Scientist: The target is a tail assembly chaperone: MAAKNATPYVHIVEIEGVEKKINLKPFGSVPSGVIRRNRKNPEEGMWEIFEWGAVSEADLAVFDELPLTEVEDLFTAWQEAGQVTVGE

The starting binder is a nanobody, numbered sequentially: QVQLQESGGGLVQAGGSLRLSCAASGNVDLLFGMGWYRQAPGKEREFVAGIRLLTARYADSVKGRFTISRDNAKNTVYLQMNSLKPEDTAVYYCAARLLTGVDYYWGQGTQVTVSS

Backbone model:
């Protein structure tokens, strides 16, 4: 039985002149429970999605250095990379 | 499905002010962000200002003159436009995006005309 391909999303950032990576699980794999539990609290939902998505604690350590505007830009890019657009 | 309704557009003299409103309705749980784009005749639609869960952003051309704000209880965003210039003349469109999807929802637009 073949495992499904689950290539991580990789975000590259420069922090104080050093290039670092944040590896996130594919956005489309986000568990429904994360969404359901946070339906009325989207800010907490965003944080829980990132906590779920980080492949390792090292990825969260880099994430924790991001300015907030970059956090929200990352969320948008990650969403887009995880979506399959069906044209009509 | 999210529906967006803009209001507050109109005709104003250069140097004047207007306040735009955009009310979101329908399935508005999990709103990630709302914002404003504008389109002048013959030009592409361009970003003006947006407010997301944590931050607001502005196009360079409007920084210091426009302020975006949100009333979460009403699922409404406002664009306070001060020191208006003829170059700000455009149809202003409200846009919204959910935490769970990539699609933008758009309003029908409201006309802003700034005369000399």
């Amino acid at each position: 039985m073949a495992a499904k391909n689950a290539t991580p999303y990789v975000h590259i950032v420069e922090i104080e002149g050093v290039e670092k990576k944040i590896n996130l699980k594919p956005f489309g794999s986000v568990p429904s429970g994360v969404i359901r539990r946070n339906r009325k609290n989207p800010e907490e939902g965003m944080w829980e999605i990132f906590e779920w998505g980080a492949v390792s604690e090292a990825d969260l350590a880099v994430f924790d250095e991001l300015p907030l505007t970059e956090v929200e830009d990352l969320f948008t890019a990650w969403q887009e990379a995880g979506q399959v657009t069906v044209g009509e | 499905q999210v529906q967006l309704q803009e209001s507050g557009g109109g005709l104003v003299q250069a140097g004047g002010s207007l306040r735009l409103s955009c009310a979101a309705s329908g399935n508005v749980d999990l709103l990630f962000g709302m914002g404003w784009y504008r389109q002048a005749p013959g030009k592409e639609r361009e970003f003006v200002a947006g407010i997301r869960l944590l931050t607001a952003r502005y196009a360079d051309s409007v920084k210091g003159r426009f302020t975006i704000s949100r009333d979460n209880a009403k699922n409404t965003v406002y664009l306070q436009m001060n020191s208006l210039k003829p170059e700000d003349t455009a149809v202003y469109y409200c846009a919204a995006r959910l935490l769970t999807g990539v699609d933008y929802y758009w309003g029908q637009g409201t006309q802003v005309t700034v005369s000399s």

All structures and binding outcomes here are computed and would need experiments to confirm them.

In the first trial, is the effect of D29F+L99I on affinity positive, negative, or null?

Colleague: Strongly negative, by prediction. The binder's D29 in CDR1 forms a salt bridge with target K40, while its L99 in CDR3 nestles against target P42, G45, M46, I49 and F75. Phenylalanine removes the charge and isoleucine moves a branch, but the variant cannot be placed reliably, so the cause is unclear.

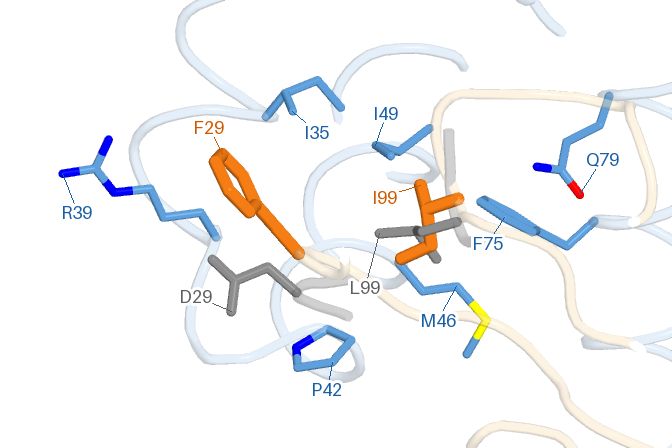
D29F+L99I near target R39, M46 and F75, with old side chains gray, new ones orange and target residues blue. Only one of the repeated predictions is pictured each time, with dashes for its possible hydrogen bonds; the text follows the consensus of the predictions, so the two can differ.

Scientist: Should L30N+L98Y bind worse than the running best?

Colleague: No, it is predicted to bind better and becomes the running best. In CDR1, N30 keeps leucine's contact with target R39 and adds a backbone-to-backbone hydrogen bond there. In CDR3, Y98 retains the backbone hydrogen bond to target Q79. Asparagine may suit that polar target loop, though either replacement could be responsible.

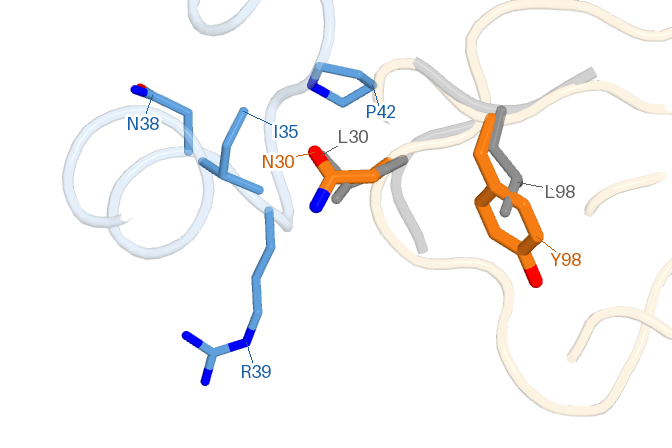
L30N+L98Y near target N38, R39 and P42.

Scientist: Would dropping L54F+Y98V mean missing a better binder?

Colleague: No, predicted binding falls sharply. In CDR2, F54 touches target E43, M46, W47, L68 and E72 just as leucine does, and V98 keeps the backbone bond to target Q79. The binder's F32 loses target E72, but the contacts hardly explain so large a decline.

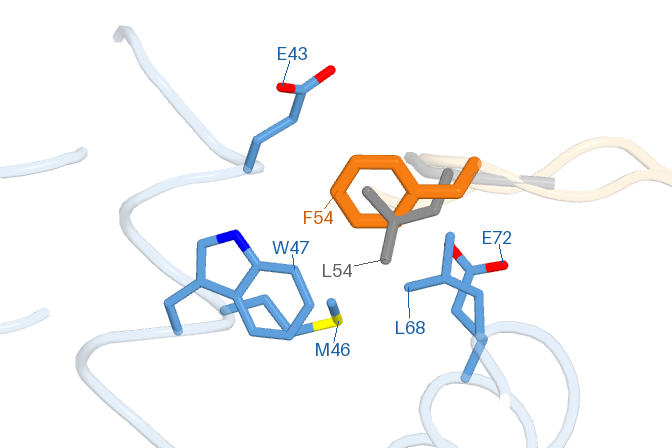
L54F among target M46, W47 and L68.

Scientist: Which way does F32R+V102F move affinity?

Colleague: Far down in the prediction, with no dependable binding arrangement. The binder's F32 in CDR1 rests against target E72 and F75, and its V102 in CDR3 against target Q79, E80 and Q83. Arginine may be a poor partner for F75's ring, or phenylalanine too bulky at 102.

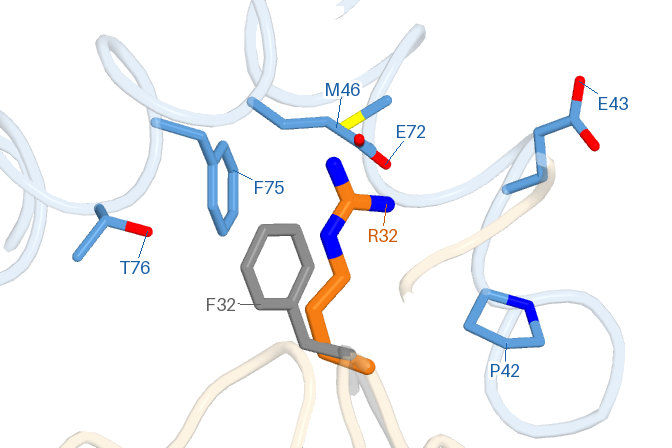
F32R near target E72 and F75, with the variant laid onto the earlier design's pose.

Scientist: Should N30L+Y98R bind less well than the running best?

Colleague: Yes, it is predicted to be worse. Leucine still touches target R39 but gives up the backbone bond, and the binder's D29 loses a salt bridge to R39. R98 keeps its backbone bond to target Q79. Looser attachment to the loop may contribute, as may the new charge.

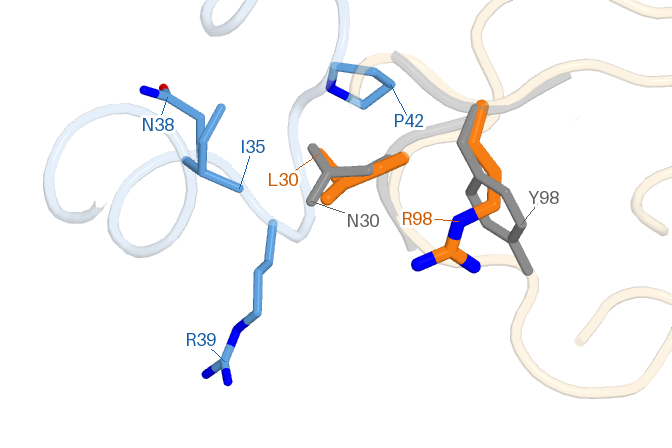
N30L+Y98R near target N38, R39 and P42.

Scientist: If I set aside D29R+F32D, do I lose a better binder?

Colleague: No, it is predicted to be far worse and finds no trustworthy pose. In the running best, D29 pairs with target R39 and K40, which arginine would probably repel. Aspartate at binder position 32 also trades a ring for an acid near target E72.

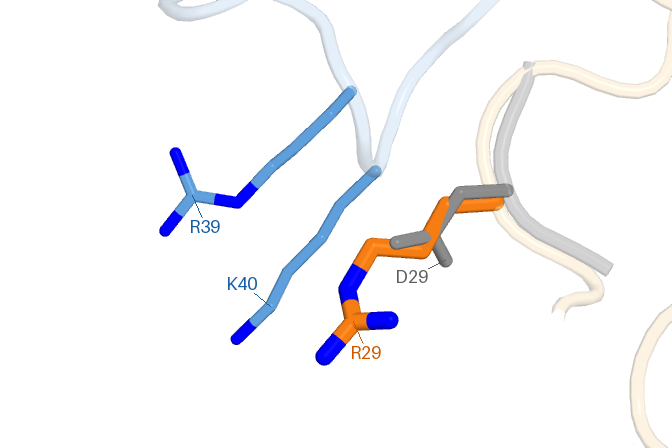
D29R beside target R39 and K40.

Scientist: Is the effect of R52K+V102P positive, negative, or null?

Colleague: Essentially null by prediction, so the running best stays. In CDR2, K52 keeps arginine's salt bridge to target D73, loses the one to E72 and gains a hydrogen bond to T76. P102 touches target Q79, E80 and Q83 as valine does. Either positive side chain seems to suit the acidic patch.

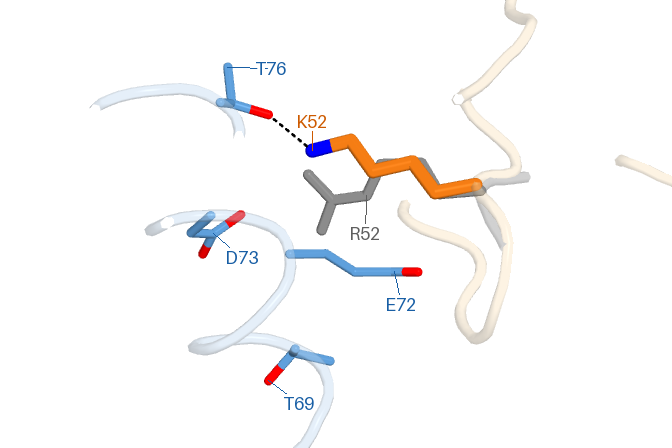
R52K near target E72, D73 and T76.

Scientist: Should A56T+R97K bind worse than the running best?

Colleague: No, predicted binding improves, and both replacements carry forward. Position 56 in CDR2 makes no lasting target contact either way. In CDR3, K97 keeps the hydrogen bond to target Q79 but loses arginine's T76 contact and E80 salt bridge. Elsewhere, binder F32 gains target T76, binder T55 rests against target E72, and binder R57 bonds to target T69's backbone. The benefit may therefore be indirect.

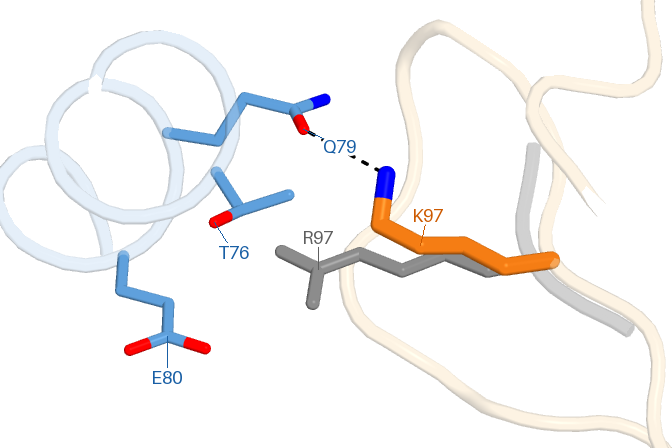
R97K near target T76, Q79 and E80.

Scientist: Would leaving out V28T+L31I cost us a better binder?

Colleague: No, predicted binding is about the same. Both sit in CDR1, where 28 stays clear of the target and 31 only grazes target P42, before and after. Such peripheral side chains probably matter little.

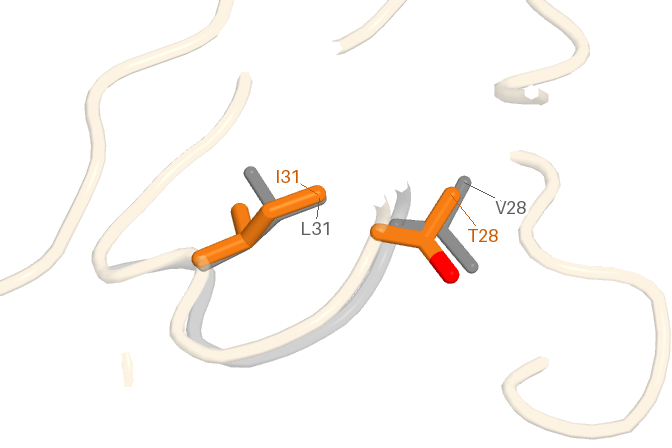
V28T+L31I, with no target residue close enough to be drawn.

Scientist: What does L54E+T55A do to affinity?

Colleague: It lowers it greatly, by prediction. E54 abandons leucine's contacts, including those with target M46, W47 and L68, and brings a like charge near target E43. Next to it, A55 loses threonine's hydrogen bonds to target E72 and only brushes L68. Repulsion, lost packing and lost bonds could all contribute.

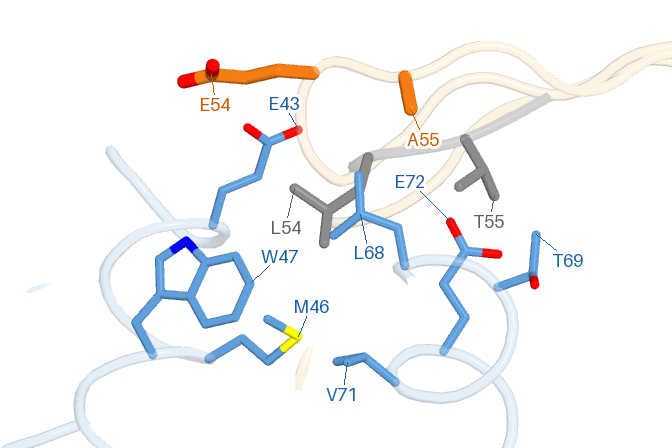
L54E+T55A near target E43, W47, L68 and E72.

Scientist: Should V28T+Y104L bind more weakly than the running best?

Colleague: No, about equally in the prediction. Neither 28 in CDR1 nor 104 in CDR3 engages the target consistently, before or after. The contacts that binder F32, T55 and R57 gained with A56T+R97K disappear without evident cost, which weakens them as an explanation for that improvement.

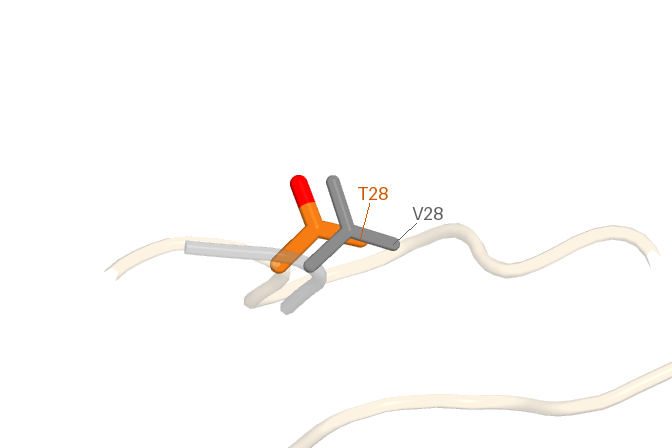
V28T, with no target residue close enough to be drawn.

Scientist: Would discarding L54K+V102T mean missing a better binder?

Colleague: No, predicted binding declines. K54 gains a salt bridge with target E43 but loses leucine's contacts with target M46 and W47, while T102 keeps valine's partners. A charge pair seemingly cannot make up for nonpolar packing here, though threonine may share the blame.

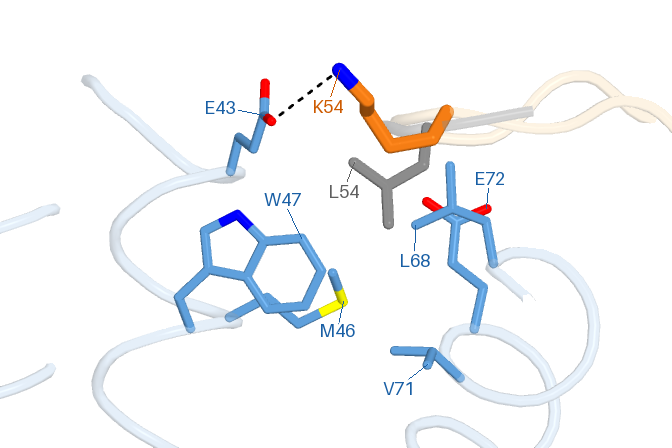
L54K near target E43, M46 and W47.

Scientist: Is N30D+F32E positive, negative, or null for affinity?

Colleague: Strongly negative by prediction, and its pose is unresolved. In the running best, N30 bonds to target R39's backbone and F32 lies against target E72, F75 and T76. Glutamate may fit that partly aromatic, partly acidic surface badly, but D30's role cannot be separated.

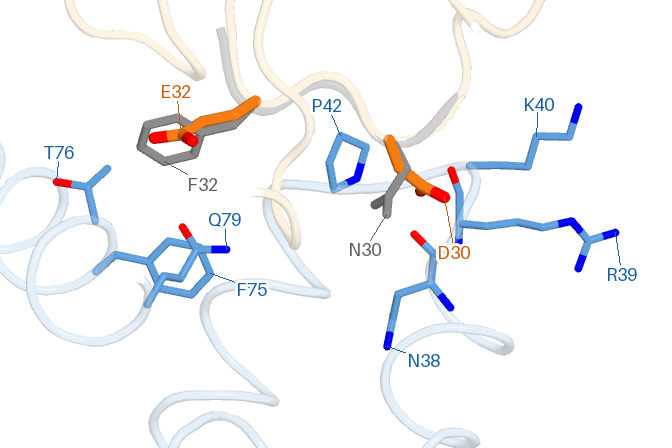
N30D+F32E near target R39 and F75, with the variant laid onto the earlier design's pose.

Scientist: Should N30L+K97R bind worse than the running best?

Colleague: No, it is expected to bind about the same. L30 loses the backbone bond to target R39, while R97 regains target T76 and the E80 salt bridge. These may offset each other, or the earlier gains may owe more to the binder's Y98 and T56 than their contacts suggest.

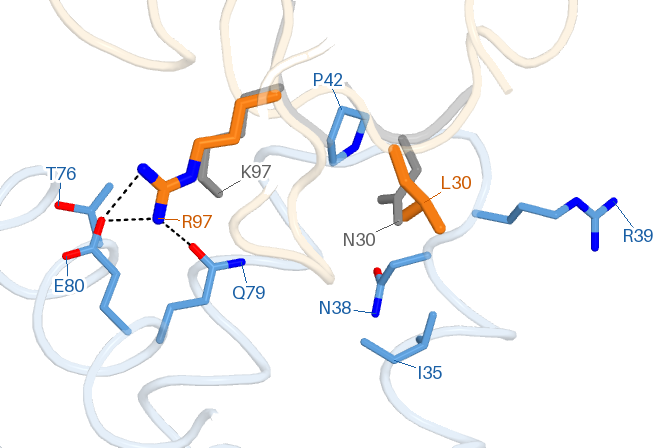
N30L+K97R near target R39, T76 and E80.

Scientist: If I drop L99I+G101E, am I missing a better binder?

Colleague: No, predicted binding is about level. I99 loses target G45 but keeps P42, M46, F75 and the backbone bond to Q79. Its CDR3 neighbor 101 only skims target Q79 as either residue. Isoleucine's acceptance here points toward D29F as the problem in the first trial, although the background differs.

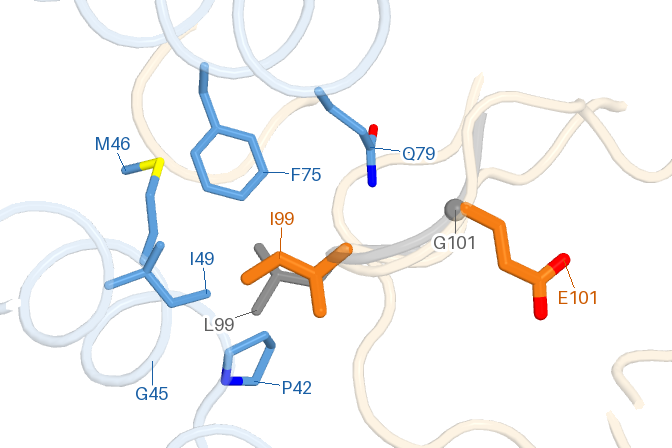
L99I+G101E near target M46, F75 and Q79.

Scientist: How does F32Y+L54G affect affinity?

Colleague: The predicted effect is strongly negative. Y32 keeps target F75 but exchanges E72 and T76 for M46. G54 loses all of leucine's contacts, and binder L53 loses its backbone bond to target E72. Glycine probably leaves the nonpolar patch unfilled and loosens CDR2, though tyrosine may contribute.

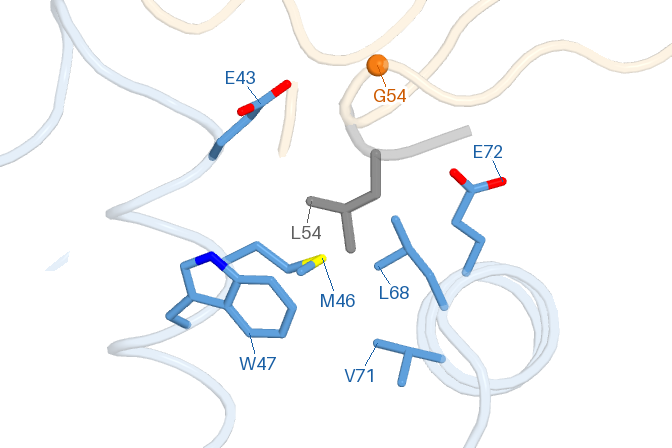
L54G near target M46, W47 and L68.

Scientist: Should L53P+T100V bind worse than the running best?

Colleague: Yes, worse by prediction. In CDR2, P53 keeps target E43 but loses P42, M46 and the backbone bond to E72, for which proline lacks the amide hydrogen. In CDR3, V100 adds target F27 to threonine's I35 contact. Proline's losses are the likelier cause.

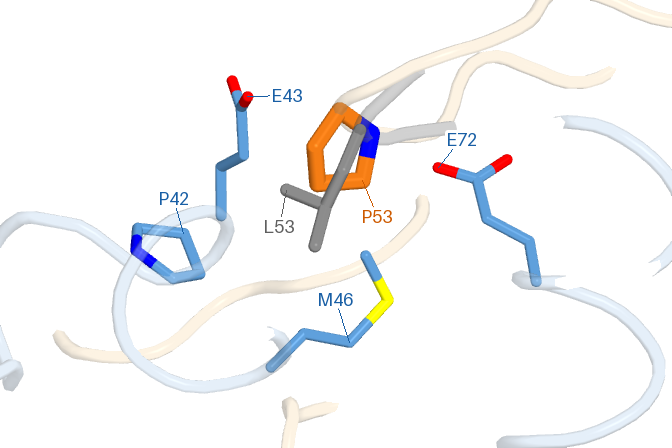
L53P near target P42, M46 and E72.

Scientist: Which design is best overall?

Colleague: The one carrying L30N+A56T+R97K+L98Y, predicted to bind far better than the start, with moderate confidence in its interface: QVQLQESGGGLVQAGGSLRLSCAASGNVDNLFGMGWYRQAPGKEREFVAGIRLLTTRYADSVKGRFTISRDNAKNTVYLQMNSLKPEDTAVYYCAAKYLTGVDYYWGQGTQVTVSS

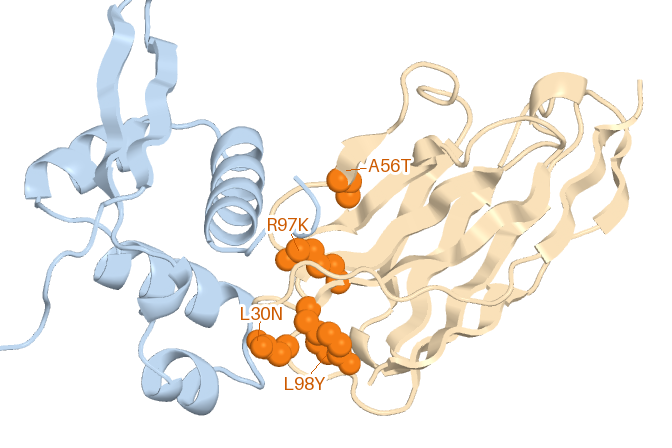
The final complex, with the target pale blue, the binder pale orange and side chains that differ from the start as orange spheres.

Scientist: What does this target want from a binder?

Colleague: The predictions favor nonpolar side chains against its helices: leucine at binder positions 53 and 54, phenylalanine at 32, and leucine or isoleucine at 99, together covering target P42, M46, W47, L68 and F75. Around these, they favor binder D29 facing target K40, positive residues at 52 and 57 facing target E72 and D73, T55 bonding to target E72, and CDR3 hydrogen bonds to target Q79. The binder's N30, T56, K97 and Y98 are favored as a set, without individual credit.

Since replacements come in pairs, the warnings are also inferences. The predictions argue against removing the acid at binder position 29, placing charge at 32 or proline at 53, and making 54 charged, aromatic or glycine.